# Shaping a minibinder against an excinuclease ABC C subunit domain protein

The target surface covered by the binder combined a few β-strands with flanking helices and loops, presenting hydrophobic side chains among charged ones. It belonged to an excinuclease ABC C subunit domain protein from Alphaproteobacteria, and the binder was a helical protein of 64 residues.

Target sequence: MTYALYIMASKPYGTLYIGVTNSLQRRIWEHKQGIGCTFTAKHNIKTFVWFEMFDNIETAIAQEKRMKKWKRDWKINLIERNNPHWQDLFDSIGHS

Starting binder: EKEKILIKAAREALKIMKYPITDQEVIDLYLKARDYVPEDEEELVDSIPFKEAFEILKKEFLKQ

Modelled complex:
Amino acid sequence: MTYALYIMASKPYGTLYIGVTNSLQRRIWEHKQGIGCTFTAKHNIKTFVWFEMFDNIETAIAQEKRMKKWKRDWKINLIERNNPHWQDLFDSIGHS
Amino acid sequence: EKEKILIKAAREALKIMKYPITDQEVIDLYLKARDYVPEDEEELVDSIPFKEAFEILKKEFLKQ
Repeated sequence: MTYALYIMASKPYGTLYIGVTNSLQRRIWEHKQGIGCTFTAKHNIKTFVWFEMFDNIETAIAQEKRMKKWKRDWKINLIERNNPHWQDLFDSIGHS
Repeated sequence: EKEKILIKAAREALKIMKYPITDQEVIDLYLKARDYVPEDEEELVDSIPFKEAFEILKKEFLKQ
């Protein structure tokens, strides 16, 4: 019943990919393996740098569409607010 | 027109995923189908509000 809006990056200040999923850990793992998304595989976008959880799919999709239209600087500021060093957050959500 | 593009993309997604039998699985189909929309048609499909896109896919693929 929850959905994640997330941002992947190729490197700090690199190419950004914005997506929505109902299975965050699995979807990020797929991106890292180059599976299930040709764009991120092609552009080597494998670092998971930001996410937000939503209870409502319509809200998550609406926000995704807005963020895709944002200026690049706004996206970067959003990431750096809680992740100033562009660390990969994947291990933090997996707890292993 | 944009509805047909979405349905076609969902049909491609269904080649690698199970046919939906629940509303949640229709949402899964929608999220996957977006990967199969041609780049030059993405804006058209994005113009469909989620609720409308969900009902289109539900009627087409979650049938009686």

All structures and binding effects described here were predicted by computation, and none was measured at the bench. Each candidate carried two binder mutations and was compared with the current lead, the best design up to that point.

## The contacts around target Lys65 and Ile61

The first candidate, Glu43→Leu with Ile48→Trp, underperformed the starting design by a wide margin in silico. Binder Glu43, in helix 3, had no stable partner, and loop residue Ile48 only grazed target Lys65. The candidate could not be placed reliably on the target, and these sparse contacts did not explain why.

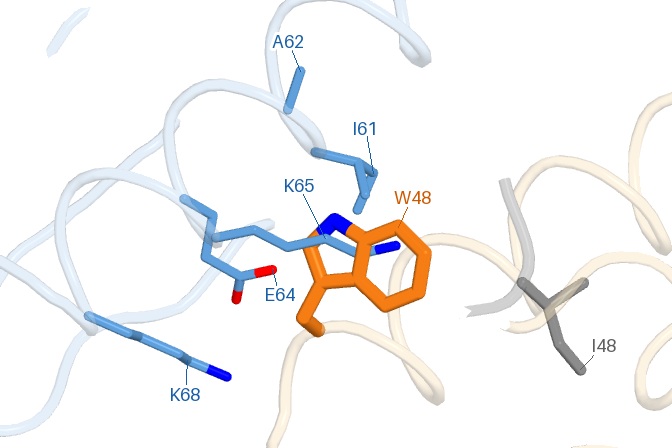
Ile48→Trp overlaid on the earlier pose near target Ile61, Glu64, Lys65 and Lys68, with the old side chain gray, the new one orange and target residues blue. The close-ups each come from a single predicted structure, whose polar contacts are dashed; the discussion ignores those that don't recur across predictions.

Pairing Arg34→Ser with Asp46→Glu also underperformed severely in silico. Binder Arg34, in helix 2, had formed a salt bridge with target Glu64, although near the like-charged Lys68. Binder Asp46, in helix 3, had rested against target Lys65 and made a backbone hydrogen bond with it. No dependable pose emerged, and disturbing either contact may have been responsible.

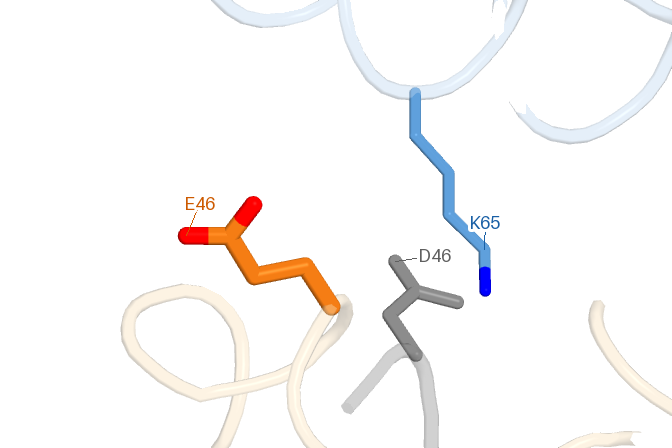
Asp46→Glu superimposed on the earlier pose, beside target Lys65.

With Asp28→Gly and Tyr30→Phe, both in helix 2, the candidate roughly matched the current lead in silico and was not kept. Position 28 lost its hydrogen bond to target Asn22, and the ring at position 30 now only brushed target Ile61. Neither contact therefore appeared essential.

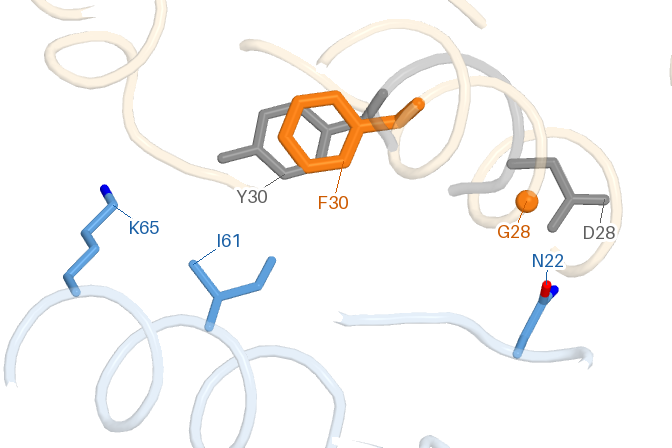
Asp28→Gly and Tyr30→Phe with target Asn22, Ile61 and Lys65.

Asp28→His with Asp46→Trp underperformed in silico. The aspartates had engaged target Asn22 and Lys65, respectively, but the new pose was too uncertain to interpret. Both candidates altering binder Asp46 had lost a reliable pose, suggesting that this site suited a short side chain, although neither isolated the effect.

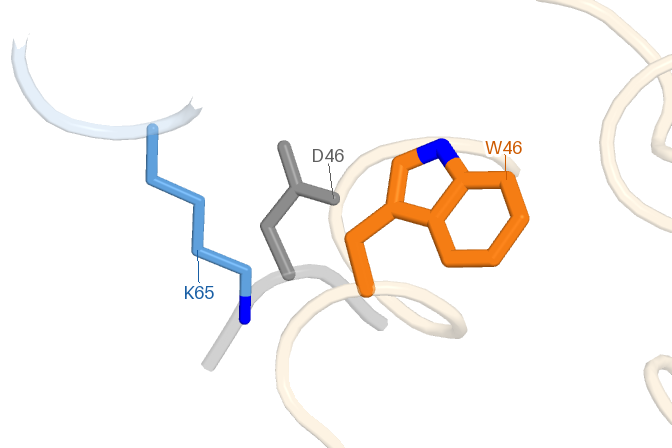
Asp46→Trp next to target Lys65.

A candidate bearing Arg34→Tyr and Phe50→Leu likewise underperformed in silico. The tyrosine gave up the salt bridge to target Glu64 and scarcely reached Lys68. In helix 4, position 50 shifted its packing from target Ile57 and Glu58 to Glu58 and Ile61. A new salt bridge between binder Asp46 and target Lys65 apparently did not compensate.

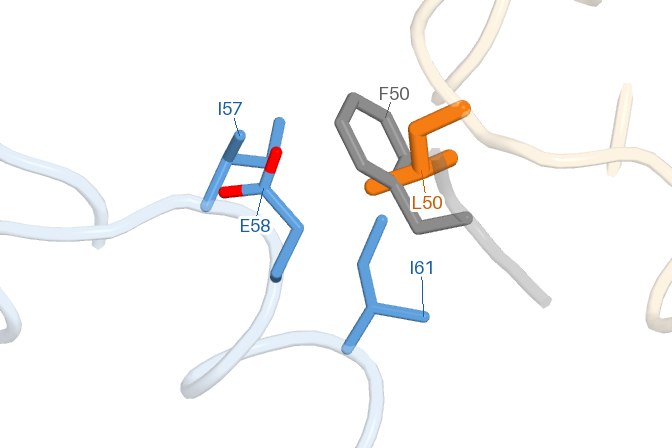
Phe50→Leu among target Ile57, Glu58 and Ile61.

## Helix 2, from the target's N-terminus to its Gly36 loop

Gln24→Glu with Tyr36→Gln outperformed the starting design in silico and became the current lead. Position 24 exchanged a hydrogen bond to target Tyr3 for packing against Met1. Where the tyrosine had found no lasting partner, binder Gln36 lay against target Gly36 and hydrogen-bonded to its backbone, a role well suited to a flexible amide. Binder Asp35 also gained packing against target Arg27, and binder Glu42 a salt bridge to target Lys68. The new loop contact plausibly helped, but the mutations were not tested separately.

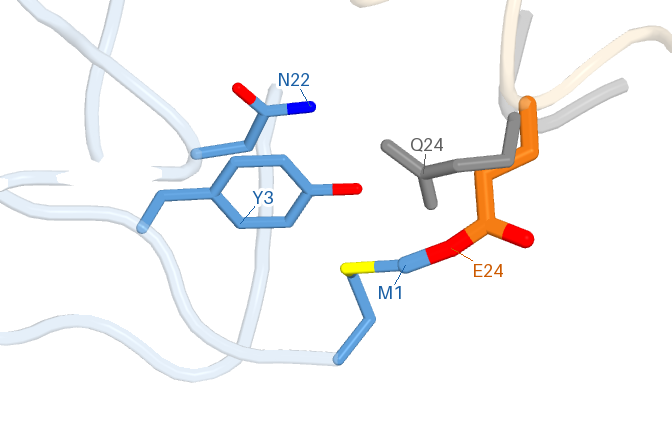
Gln24→Glu with target Met1, Tyr3 and Asn22.

Introducing Glu24→Tyr and Ile27→Leu made little difference in silico, so the current lead stood. The tyrosine kept contact with target Met1 while adding packing and a hydrogen bond at Asn22. The leucine reached target Tyr3 as well as Ile57. These extra contacts brought no evident predicted advantage.

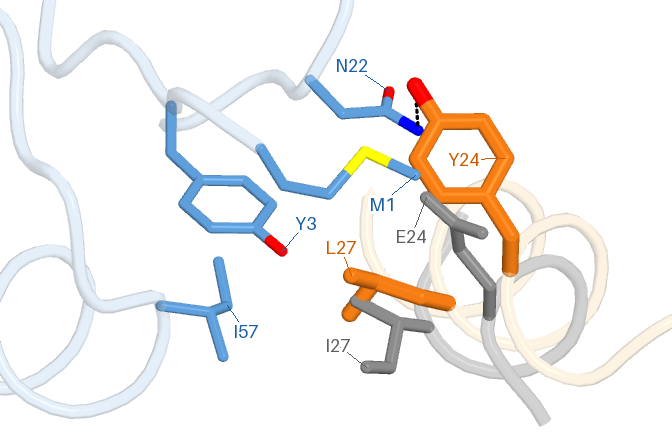
Glu24→Tyr and Ile27→Leu facing target Met1, Tyr3, Asn22 and Ile57.

The combination of Lys32→Ser and Ala53→Gly outperformed the current lead in silico, and both mutations were carried forward. Binder Lys32 had leaned on target Arg27 and paired with Glu30, but it also sat close to the positive charge of target Arg26. The small, neutral serine made only glancing contacts. Relief of repulsion may have outweighed losing both the salt bridge and binder Tyr30's packing against target Ile61. Binder Glu24 also gained a backbone hydrogen bond to target Asn22. Position 53, in helix 4, had no persistent contact in either form, though an indirect contribution remained possible.

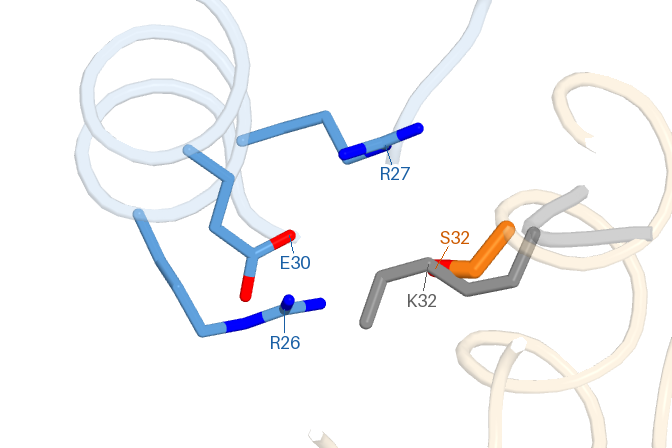
Lys32→Ser near target Arg26, Arg27 and Glu30.

Glu24→Phe with Glu39→Arg underperformed in silico. The phenylalanine still touched target Met1, but the backbone hydrogen bond to Asn22 disappeared. Binder loop position 39 stayed against target Phe39, while its reversed charge may have been unwelcome near target Lys42. Added packing by binder Tyr30 and Glu42 did not rescue the candidate.

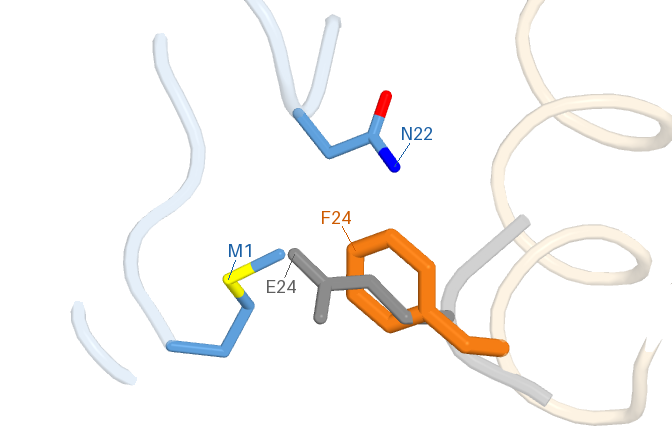
Glu24→Phe beside target Met1 and Asn22.

Reverting Glu24→Gln alongside Asp35→Gly gave a candidate that outperformed the current lead in silico and replaced it. The glutamine retained the Met1 packing and Asn22 backbone bond on the target, and added hydrogen bonds to Tyr3 and Asn22. Unlike a carboxylate, its amide can donate as well as accept.

Binder Asp35 had been well connected, hydrogen-bonding to target Tyr17, pairing with Arg27 and touching Cys37. Glycine replaced all this with a backbone-to-backbone hydrogen bond to target Thr38, probably because the absence of a side chain let the chains approach. Binder Ile16 also gained packing against target Glu30, and binder Glu39 a salt bridge to target Lys42. Either mutation, or both, could have supplied the improvement.

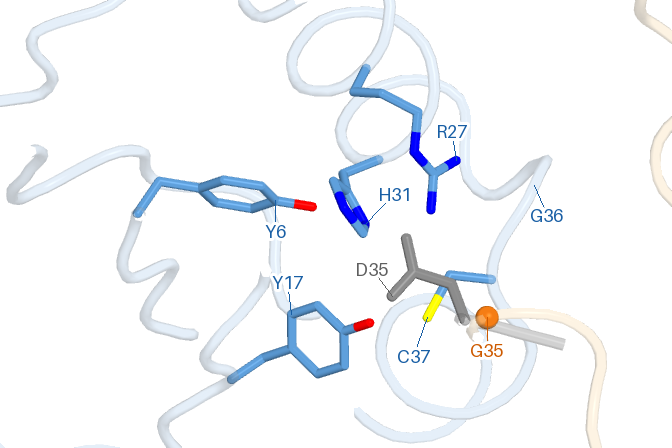
Asp35→Gly with target residues including Tyr17, Arg27, Gly36 and Cys37.

Met17→Leu with Gln24→Glu underperformed heavily in silico. Binder loop position 17 made only marginal contacts before and after. The glutamate, however, lost the hydrogen bonds to target Tyr3 and Asn22, and the bond between binder Gly35 and target Thr38 vanished too, suggesting a disturbance along helix 2.

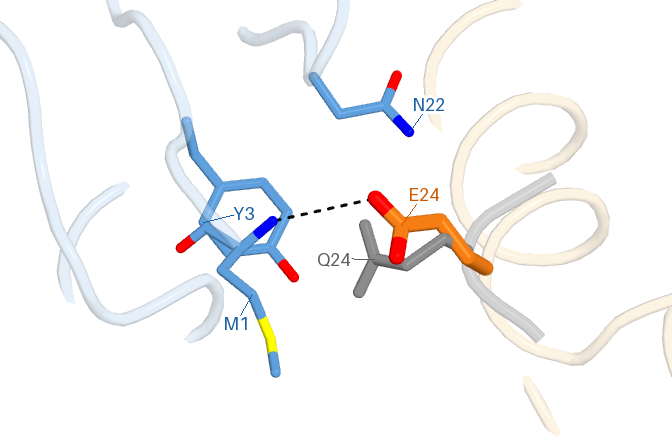
Gln24→Glu opposite target Met1, Tyr3 and Asn22.

Two small substitutions, Ser32→Ala and Gly35→Ala, together greatly underperformed the current lead in silico. Position 32 lost its faint contacts, and binder Ala35 lay against target Cys37 instead of bonding to Thr38. Binder Ile16 lost its packing against target Glu30 and Ile35, and binder Gln24 its backbone bond to target Asn22, although binder Asp28, Tyr30 and Glu42 gained contacts. The added methyl group at position 35 may have been enough to reseat the helix.

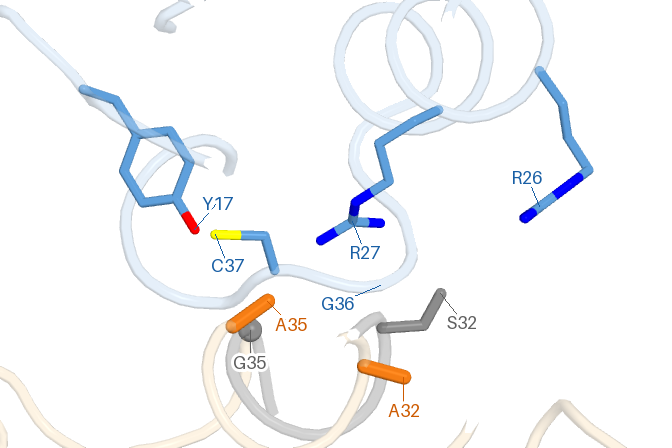
Gly35→Ala and Ser32→Ala with target Tyr17, Arg26, Arg27, Gly36 and Cys37.

## The binder's loops and the site at target Tyr3 and Asn22

When Thr22→Ser accompanied Gln24→Glu, the candidate underperformed sharply in silico. Binder position 22 had no regular target partner in either form, while position 24 kept only its packing against target Met1. The contacts of binder Ile16 with target Glu30 and binder Glu39 with target Lys42 were also lost.

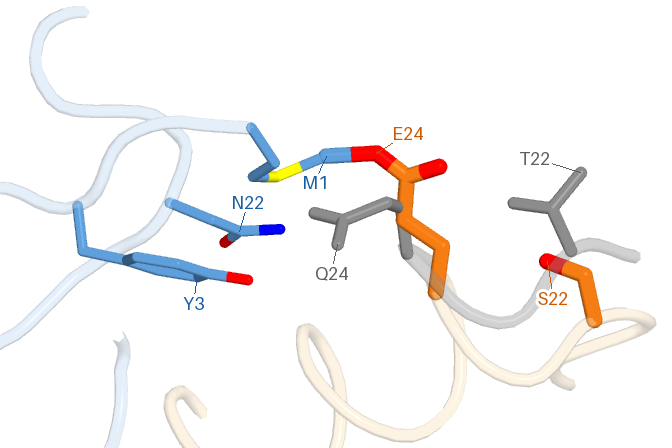
Gln24→Glu and Thr22→Ser, shown with target Met1, Tyr3 and Asn22.

Asp40→Glu with Glu41→Leu performed about level with the current lead in silico and was not adopted. Neither loop position engaged the target consistently, before or after. The same Ile16 and Glu39 contacts of the binder disappeared here, so their loss alone probably did not explain the preceding result.

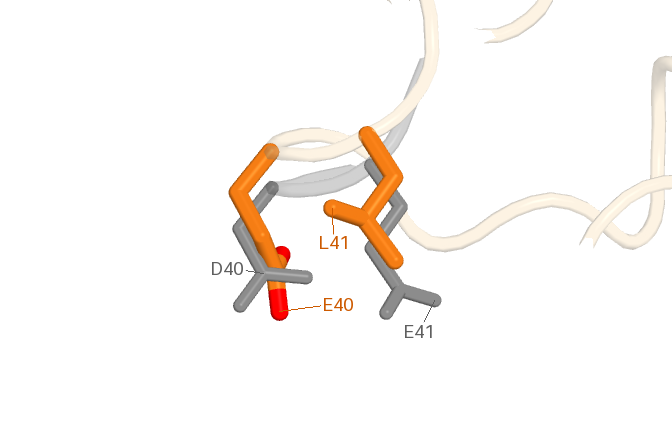
Asp40→Glu and Glu41→Leu, with no target residue near enough to be drawn.

The pair Ile21→Lys and Gln24→Glu underperformed in silico. Neither side chain at binder position 21 held a target contact. The glutamate again kept target Met1 but lost the hydrogen bonds, and binder Ile16 no longer rested on target Glu30.

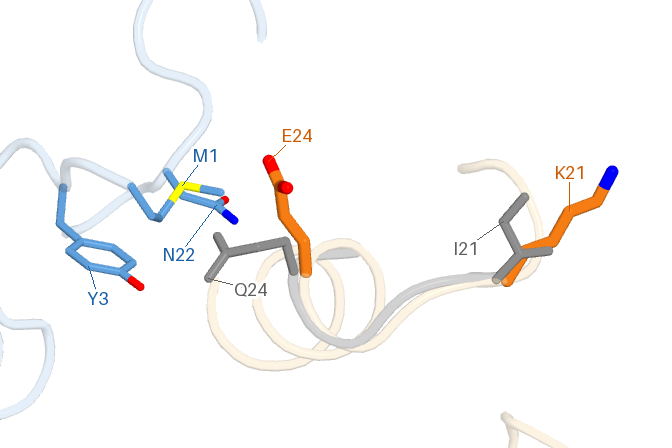
Gln24→Glu and Ile21→Lys, drawn with target Met1, Tyr3 and Asn22.

Combining Gln24→Glu with Lys63→Ile also underperformed in silico. Position 63, near the binder's C-terminus, remained without a stable partner, and the losses at positions 24 and 16 recurred. Glutamate at position 24 had now fared worse beside four different mutations, making it the likely common cause. Its earlier success may have reflected the accompanying Tyr36→Gln or a different sequence background.

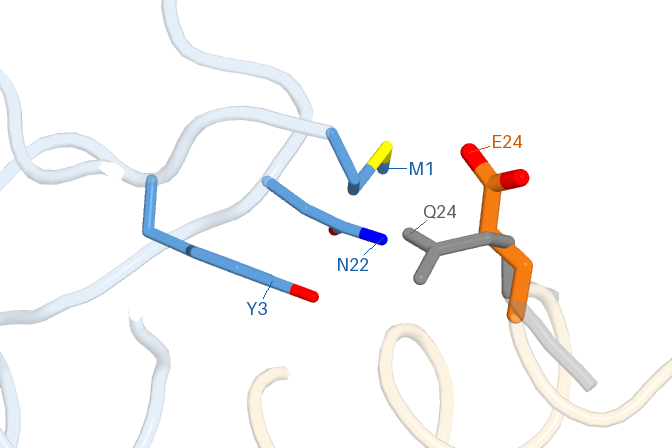
Gln24→Glu alongside target Met1, Tyr3 and Asn22.

## The interface as a whole

The best design came from the Glu24→Gln and Asp35→Gly candidate. It far outperformed the start in silico and had a confidently predicted interface. With Gln24 restored, its net mutations were Lys32→Ser, Asp35→Gly, Tyr36→Gln and Ala53→Gly.

Final binder: EKEKILIKAAREALKIMKYPITDQEVIDLYLSARGQVPEDEEELVDSIPFKEGFEILKKEFLKQ

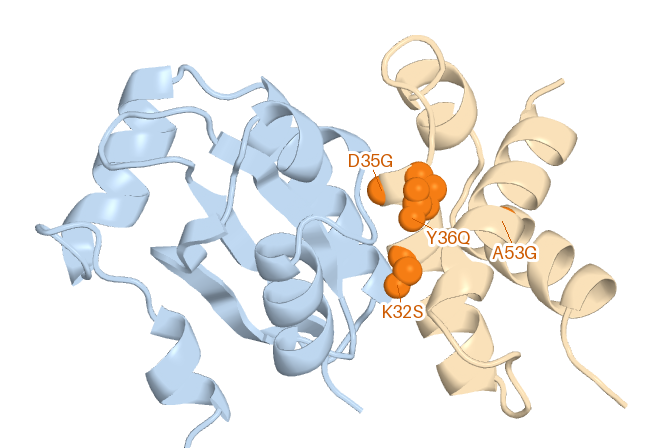
The final complex, with the target pale blue, the binder pale orange and side chains that differ from the start as orange spheres.

The predictions favored a binder whose helix 2 was hydrogen-bonded at both ends: glutamine at 24 for target Tyr3 and Asn22, and glycine at 35 for the backbone of target Thr38. They also favored a small polar residue at 32, near target Arg26 and Arg27, and glutamine at 36 against target Gly36.

Hydrophobic packing came from binder Leu31 on target Val20, Thr21 and Ile57, binder Phe50 on target Ile57, Glu58 and Ile61, and binder Ile16 on target Glu30 and Ile35, although Leu31 and Ile16 were never varied. Binder Asp28, Arg34 and Glu39 complemented the charges of target Arg26, Glu64 and Lys42, respectively, while binder Asp46 kept its backbone hydrogen bond with target Lys65.

Within the limits of paired mutations, the predictions favored avoiding glutamate at 24 in the final background, even a methyl group at 35, larger side chains at 46, and loss or reversal of the charges at 34 and 39.